Minibinder against a bacterial heavy metal transport/detoxification protein

The target is a heavy metal transport/detoxification protein from Bacteria; the sequence used here may be a single domain of it.

Target sequence: MKFSVPEMSCGHCVATIEKAVKSVDPDAEIACDLASKTVEINSGSSASDMNVAIKEAGYDSSLLETA

Starting design, a 94-residue minibinder: SRIRELERIIRILEERIREAERALREGEGSERELYERFMRKHEEIYELRERLAREFGLKLFLDVPVESAEDVLEMFKRLARVFKRALERERAAQ

Modelled complex:
Amino acid sequence: MKFSVPEMSCGHCVATIEKAVKSVDPDAEIACDLASKTVEINSGSSASDMNVAIKEAGYDSSLLETA
Amino acid sequence: SRIRELERIIRILEERIREAERALREGEGSERELYERFMRKHEEIYELRERLAREFGLKLFLDVPVESAEDVLEMFKRLARVFKRALERERAAQ
Repeated sequence: MKFSVPEMSCGHCVATIEKAVKSVDPDAEIACDLASKTVEINSGSSASDMNVAIKEAGYDSSLLETA
Repeated sequence: SRIRELERIIRILEERIREAERALREGEGSERELYERFMRKHEEIYELRERLAREFGLKLFLDVPVESAEDVLEMFKRLARVFKRALERERAAQ
């Protein structure tokens, strides 16, 4: 699953988003791309749960594609 | 009211953001001096921030490292968005 996170601007933002995703699924694999403002997540948890977690951490987010 | 307190902390954070952006843009001190000033401003709202986070069940992720003055600015912006989302949820529940 892949999200657009336009407010992700720095390494501190990446670290916060990673903790938010891990709070949903500690085994999630996460790849953040600051240039494109995208977060790619490999997890058994739903895209809806991940989207909410990122938003609750203070980052607006939109699901781009799951496949 | 609970809504008024969310509005208050958001206004305080927005003021902190404007002050930090100005100071960084205008070079109003060394990196260390700006970091320490911004962190003192964050400490001033410690009790309000913690009470509201507890009251609304918010995760603030304050255990993420904050190492530069720009990190503190980004933290202010993120926290403002967290409290704004909480405010939106409270208003929708009315």

Every structure and every outcome on this page is a structure prediction model's opinion of the interface; nothing here has been measured in a lab.

1. The first design carries one substitution, Val66 to Thr. Val66 sits in a binder loop and makes only light contact with the target's His12. As for Val66 to Thr, the binder ends up binding worse, by prediction, so the starting design remains the best design so far. The model no longer settles on a clear placement for the binder, so there are no new contacts to read. Thr is close to Val in size but polar, and that polarity may suit this spot less well.

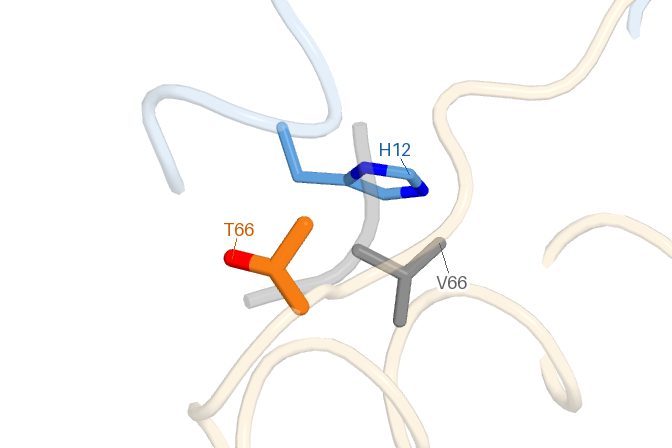
Close-up of Val66 to Thr, laid onto the earlier design's pose, with the old side chain in gray, the new one in orange and the target's His12 in blue. Throughout, dashed lines are the polar contacts of just the one model drawn; the text follows the consensus of the predictions, so the two can differ.

2. The next design changes Val64 to Leu. Val64 is in the same binder loop and lies against four target residues: His12, Ala15, Thr16 and Lys19. With Val64 to Leu, binding is predicted to weaken by a large margin, and the substitution is dropped. The model gives no trustworthy position for the new side chain. Leu is longer than Val, so a likely reason is that it fits poorly in a space that Val already fills.

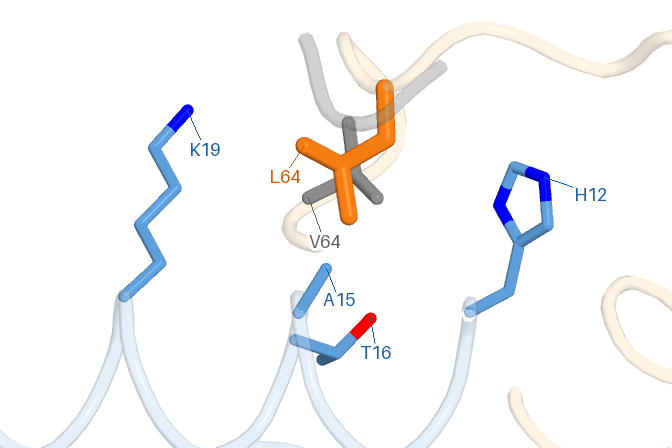
Close-up of Val64 to Leu, with the target's His12, Ala15, Thr16 and Lys19.

3. This design combines Val64 to Glu with Val82 to Gln. Val64 has the four contacts just described, while Val82, on the binder's third helix, rests against the target's Ala57. The binder with both substitutions should, by prediction, bind the target less avidly than the best design so far, which stays unchanged. Glu64 keeps only Lys19, now through a salt bridge. Gln82 touches Ala57 and Gly58 and its side chain hydrogen-bonds to the backbone of Glu56. Elsewhere, the binder's Asp63 loses its close contact with Lys19, and Arg78 loses its hydrogen bond to the backbone of Ala57. One new charge pair probably does not repay the nonpolar contact given up at position 64, but the two substitutions are not separated.

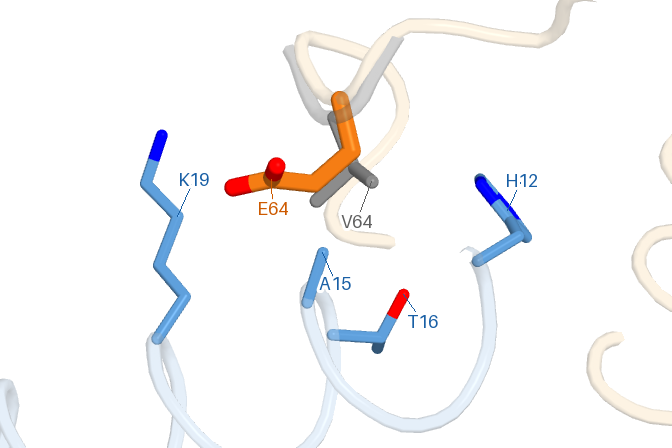
Close-up of Val64 to Glu, with the target's His12, Ala15, Thr16 and Lys19.

4. Here Leu48 becomes Glu and Asp71 becomes Glu. Leu48, on the binder's second helix, has no steady contact with the target; Asp71, on the third helix, touches the target's His12. As for Leu48 to Glu with Asp71 to Glu, the binder ends up binding better, by prediction, and both are carried forward. Glu71 still touches His12, and the binder's Val66 now does so more firmly, while Asp63 loses close contact with Lys19 and Val64 loses Thr16. Glu keeps the negative charge of Asp on a longer side chain, which may help it reach this part of the target. The gain cannot be assigned to either substitution alone.

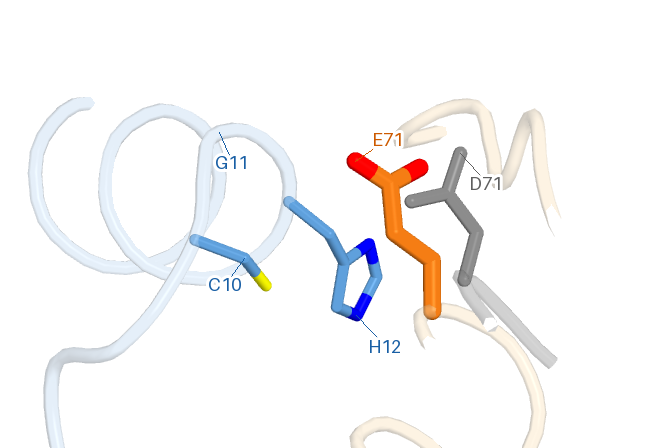
Close-up of Asp71 to Glu, with the target's Cys10, Gly11 and His12.

5. This design pairs Val66 to Pro with Glu70 to Tyr. Val66 now lies against the target's His12, and Glu70, on the third helix, has no steady target contact. With these two substitutions, binding is predicted to improve, and both are kept. Tyr70 settles against the target's Cys10, while Pro66 only grazes His12. A backbone hydrogen bond to His12 moves from the binder's Pro65 to Val64, Asp63 regains its contact with Lys19, and Arg85 loses one with Glu56. The large aromatic ring of Tyr probably adds useful surface, though the pair was tried only together.

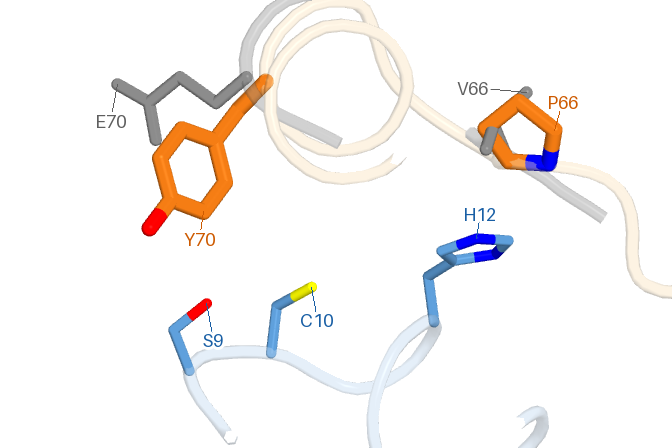
Close-up of Val66 to Pro and Glu70 to Tyr, with the target's Ser9, Cys10 and His12.

6. The substitutions are Pro66 to Ala and Glu71 to Ile. Pro66 lightly touches the target's His12. Glu71 lies against Cys10 and His12, and its side chain hydrogen-bonds to the backbone of His12. The binder with both substitutions should, by prediction, bind the target far less avidly than the best design so far, and neither is kept. The predicted placement is too uncertain to list contacts. Ile cannot form the hydrogen bond that Glu71 makes, which is a plausible part of the loss, but the change at Pro66 may contribute too.

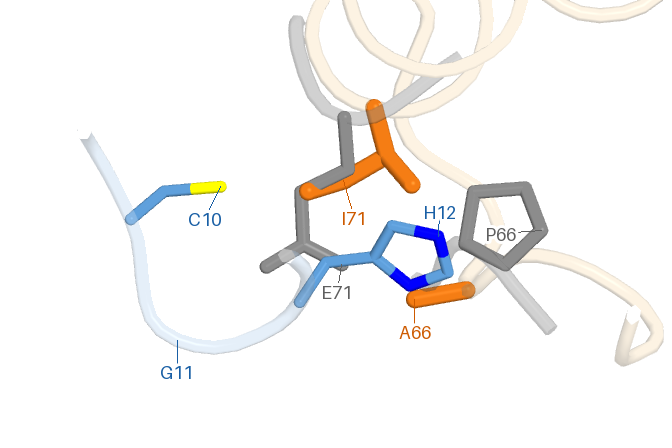
Close-up of Pro66 to Ala and Glu71 to Ile, with the target's Cys10, Gly11 and His12.

7. A single substitution follows, Arg78 to Gln on the third helix. Arg78 touches the target's Thr16, Ala57, Gly58 and Tyr59, and its side chain hydrogen-bonds to the backbone of Ala57. As for Arg78 to Gln, the binder ends up binding worse, by prediction, and Arg78 stays. Gln78 keeps the hydrogen bond and the contact with Tyr59 but loses the rest, while the binder's Pro66 gains firmer contact with His12. The shorter side chain covers less of the target, which may cost something in this design, though the contacts alone do not settle the matter.

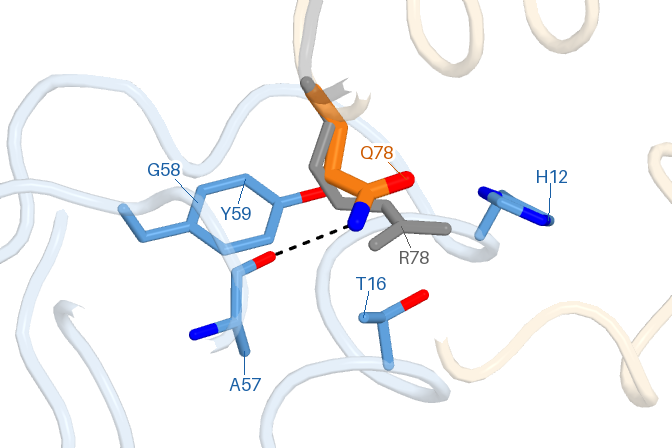
Close-up of Arg78 to Gln, with the target's His12, Thr16, Ala57, Gly58 and Tyr59.

8. This design has Met75 to Trp and Arg81 to Lys, both on the third helix. Met75 lies against the target's His12. Arg81 touches Glu7 and Gly58, forms a salt bridge with Glu7, and hydrogen-bonds through its side chain to the backbone of Gly58. With these substitutions, binding is predicted to weaken greatly, and the best design so far is unchanged. Trp75 has only slight contact with His12. Lys81 keeps its positive charge and pairs with both Glu7 and Asp60, but the hydrogen bond to Gly58 is gone. The bulk of Trp may fit badly, and charge alone may not replace Arg; the pair leaves both possibilities open.

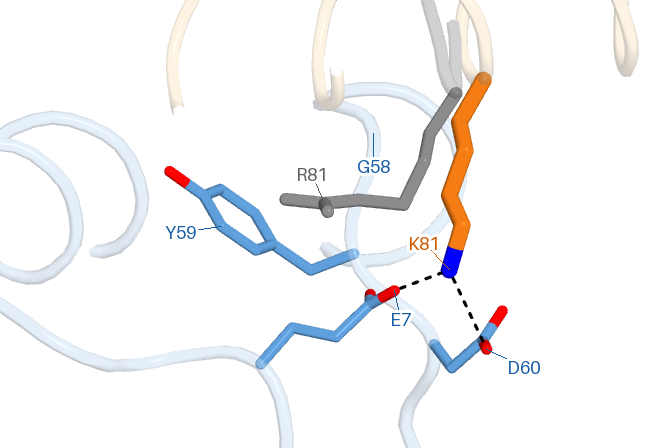
Close-up of Arg81 to Lys, with the target's Glu7, Gly58, Tyr59 and Asp60.

9. Val82 to Leu is tried alone. Val82 lies on the third helix against the target's Ala57. The binder with Val82 to Leu should, by prediction, bind the target less avidly than the best design so far, so Val82 remains. Leu82 comes near Glu56, Ala57 and Gly58 but makes only faint contact with each. Leu branches further along its side chain than Val does, and that shape may sit less snugly here.

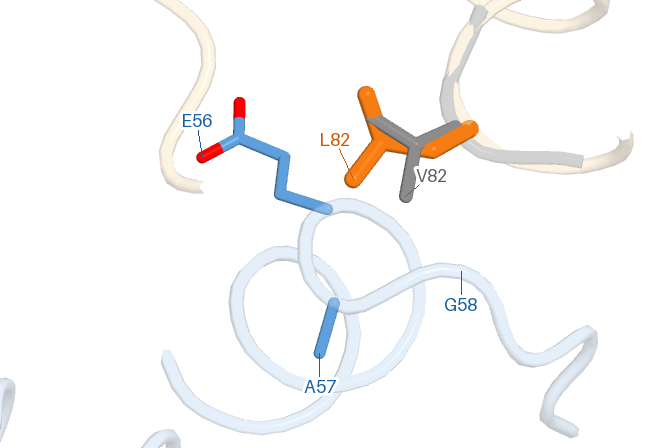
Close-up of Val82 to Leu, with the target's Glu56, Ala57 and Gly58.

10. Phe61 to Gln is combined with Met75 to Thr. Phe61, in the binder's loop, covers the target's Thr16, Lys19, Ala20 and Ala57, and Met75 lies against His12. As for this pair, the binder ends up binding much worse, by prediction, and both substitutions are dropped. Gln61 keeps only Thr16, and Thr75 hardly meets His12. The binder's Val64, Glu74 and Val82 also lose contacts, with His12, Cys10 and Ala57 respectively. Swapping two sizeable nonpolar side chains for smaller polar ones probably strips away buried surface, though the share of each is unknown.

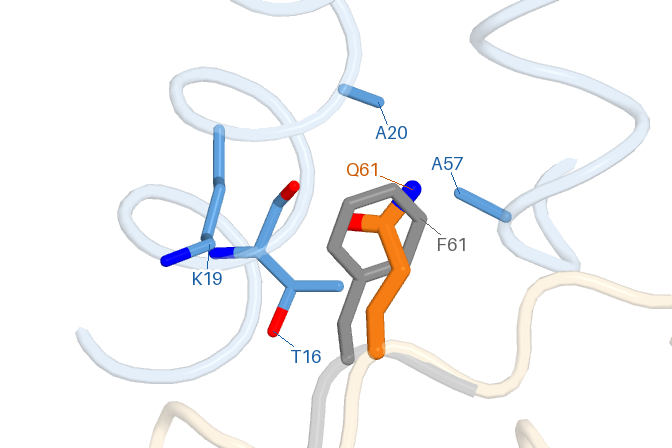
Close-up of Phe61 to Gln, with the target's Thr16, Lys19, Ala20 and Ala57.

11. Position 82 changes again, now Val82 to Ile. As before, Val82 starts in contact with the target's Ala57. With Val82 to Ile, binding is predicted to hold steady, and the best design so far keeps Val. Ile82 still meets Ala57 and adds Gly58. Ile branches close to the backbone, as Val does, which may be why it is tolerated, but the added contact brings no clear gain.

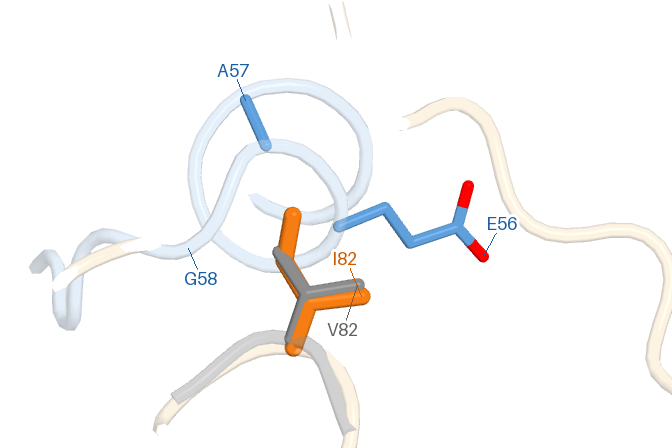
Close-up of Val82 to Ile, with the target's Glu56, Ala57 and Gly58.

12. This design changes Phe61 to Glu and Glu74 to Gln. Phe61 covers the target's Thr16, Lys19, Ala20 and Ala57; Glu74, on the third helix, hydrogen-bonds to Ser9 and touches Cys10. The binder with both substitutions should, by prediction, bind the target far less avidly than the best design so far, which carries on unaltered. The model cannot place this binder with confidence. Glu lacks the aromatic surface of Phe, a likely weakness at position 61, but the change at Glu74 clouds the reading.

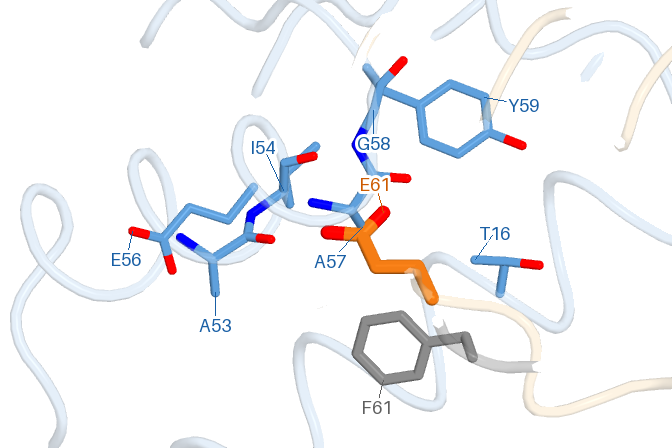
Close-up of Phe61 to Glu, laid onto the earlier design's pose, with the target's Thr16, Ala53, Ile54, Glu56, Ala57, Gly58 and Tyr59.

13. Arg81 to Gly is the only substitution here. Arg81 touches the target's Glu7 and Gly58, with a salt bridge to the first and a side-chain hydrogen bond to the backbone of the second. As for Arg81 to Gly, the binder ends up binding much worse, by prediction, and Arg81 stays. No dependable pose comes out of the model. Gly has no side chain with which to make any of these contacts, and since nothing else changes, the loss belongs to this position.

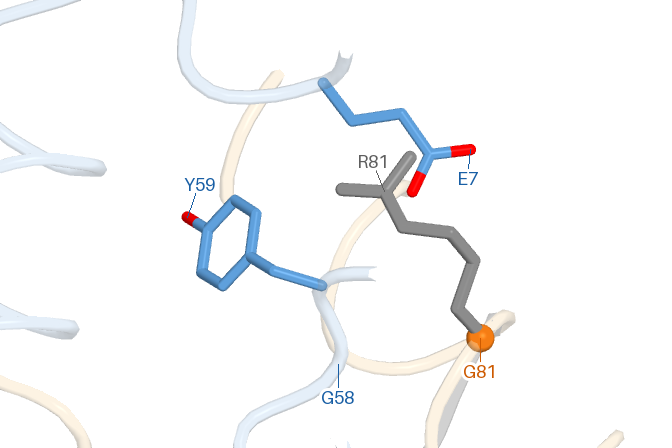
Close-up of Arg81 to Gly, laid onto the earlier design's pose, with the target's Glu7, Gly58 and Tyr59.

14. The pair is Phe61 to Met and Glu74 to Asp. Phe61 has its four contacts, with Thr16, Lys19, Ala20 and Ala57 of the target, and Glu74 has Ser9 and Cys10. With these substitutions, binding is predicted to weaken sharply, and neither is carried forward. Met61 keeps all but Ala57. Asp74 keeps the hydrogen bond to Ser9 but loses Cys10, and the binder's Val64 loses His12. Met is nonpolar but lacks an aromatic ring, and Asp is shorter than Glu; either could matter.

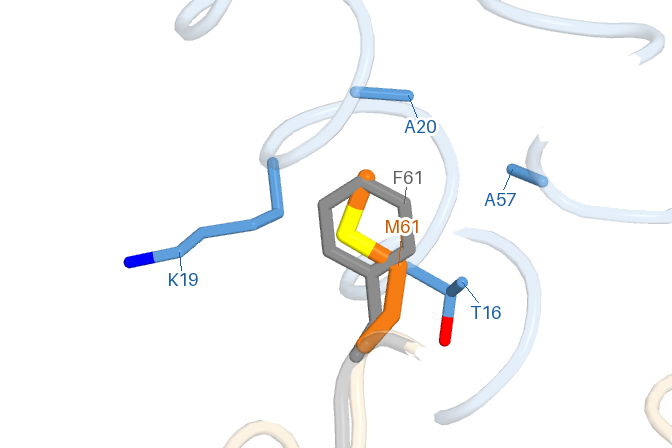
Close-up of Phe61 to Met, with the target's Thr16, Lys19, Ala20 and Ala57.

15. Two arginines on the third helix change together, Arg78 to Lys and Arg81 to His. Arg78 touches the target's Thr16, Ala57, Gly58 and Tyr59 and hydrogen-bonds to the backbone of Ala57; Arg81 holds Glu7 and Gly58. The binder with both substitutions should, by prediction, bind the target far less avidly than the best design so far, and both arginines are retained. The modelled position is unreliable, so the fate of each contact is unknown. His is shorter than Arg and often uncharged, so it may serve poorly opposite Glu7, but the effect of Lys78 is not isolated.

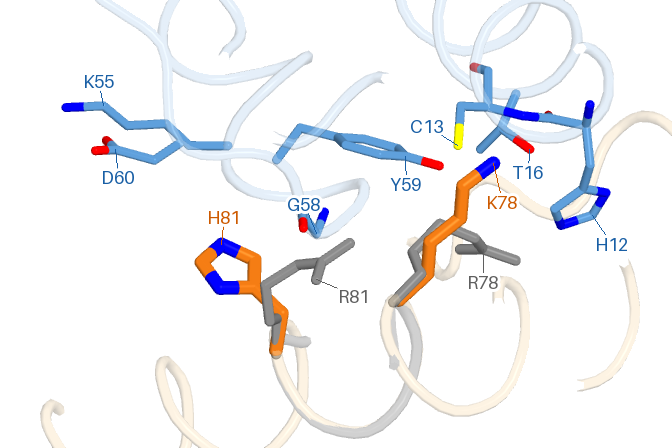
Close-up of Arg78 to Lys and Arg81 to His, laid onto the earlier design's pose, with the target's His12, Cys13, Thr16, Lys55, Gly58, Tyr59 and Asp60.

16. Arg49 to Met falls on the binder's second helix, where Arg49 has no steady contact with the target. As for Arg49 to Met, the binder ends up binding better, by prediction, and Met49 is carried forward. Met49 does not touch the target either, and the only listed change is that the binder's Asp63 loses close contact with Lys19. The contacts therefore do not explain the gain.

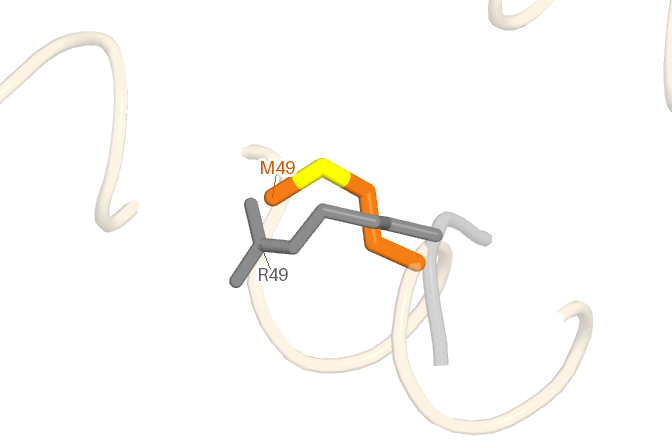
Close-up of Arg49 to Met, where no target residue is close enough to be drawn.

17. Arg78 to Gln returns, this time in the design that carries Met49. Arg78 again touches the target's Thr16, Ala57, Gly58 and Tyr59 and hydrogen-bonds to the backbone of Ala57. With Arg78 to Gln, binding is now predicted to improve, and Gln78 is kept. Its contacts are the same as in the earlier attempt: the hydrogen bond to Ala57 and the contact with Tyr59, with Pro66 again firmer on His12. Only position 49 differs between the two backgrounds, so the verdict on Gln78 seems to depend on context, in a way the contacts do not explain.

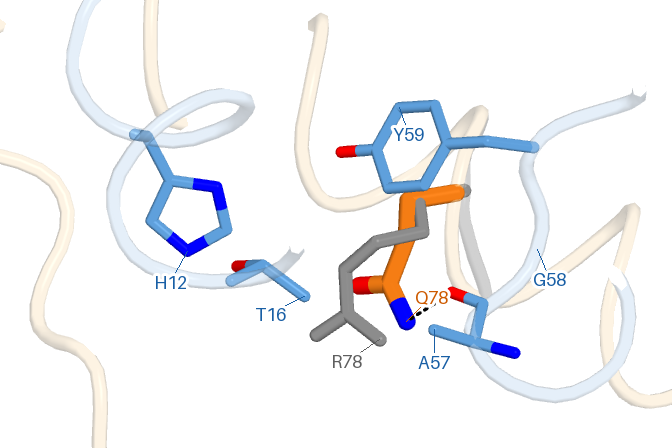
Close-up of Arg78 to Gln in the design with Met49, with the target's His12, Thr16, Ala57, Gly58 and Tyr59.

That last design is the overall best, and it is predicted to bind far better than the starting design. It differs by six substitutions: Leu48 to Glu, Arg49 to Met, Val66 to Pro, Glu70 to Tyr, Asp71 to Glu and Arg78 to Gln.

Final design: SRIRELERIIRILEERIREAERALREGEGSERELYERFMRKHEEIYEEMERLAREFGLKLFLDVPPESAYEVLEMFKQLARVFKRALERERAAQ

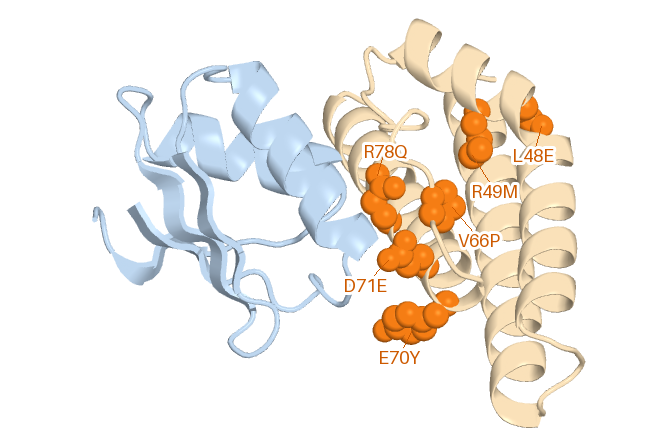
The whole final complex, with the target in pale blue, the binder in pale orange, and the side chains that differ from the starting design as orange spheres.

What this target wants, as far as the predictions go, is a snug nonpolar loop beside a third helix with well-placed polar groups. In the loop, they favor Phe at 61, against the target's Thr16, Lys19, Ala20 and Ala57; Gln, Glu and Met all fare far worse there, though always alongside a second substitution. They favor Val at 64, where Leu alone is costly and Glu does poorly in a pair. Pro at 66 belongs to a successful pair, while Thr alone is worse.

On the helix, Arg81 has the clearest support, because removing its side chain alone is very damaging; Lys and His also fail, but in pairs. Position 82 suits Val or Ile better than Leu. Glu71 and Tyr70, near Cys10 and His12, come from successful pairs, so their separate worth is unproven. Keeping Glu74 and Met75 is the cautious choice, since every design that changes either one does much worse, always with another substitution present. Gln78 is favored only together with Met49.

The predictions therefore advise against trimming Phe61, lengthening Val64 or giving up Arg81. They also suggest retesting a rejected substitution when the background changes, and not dismissing positions that never touch the target.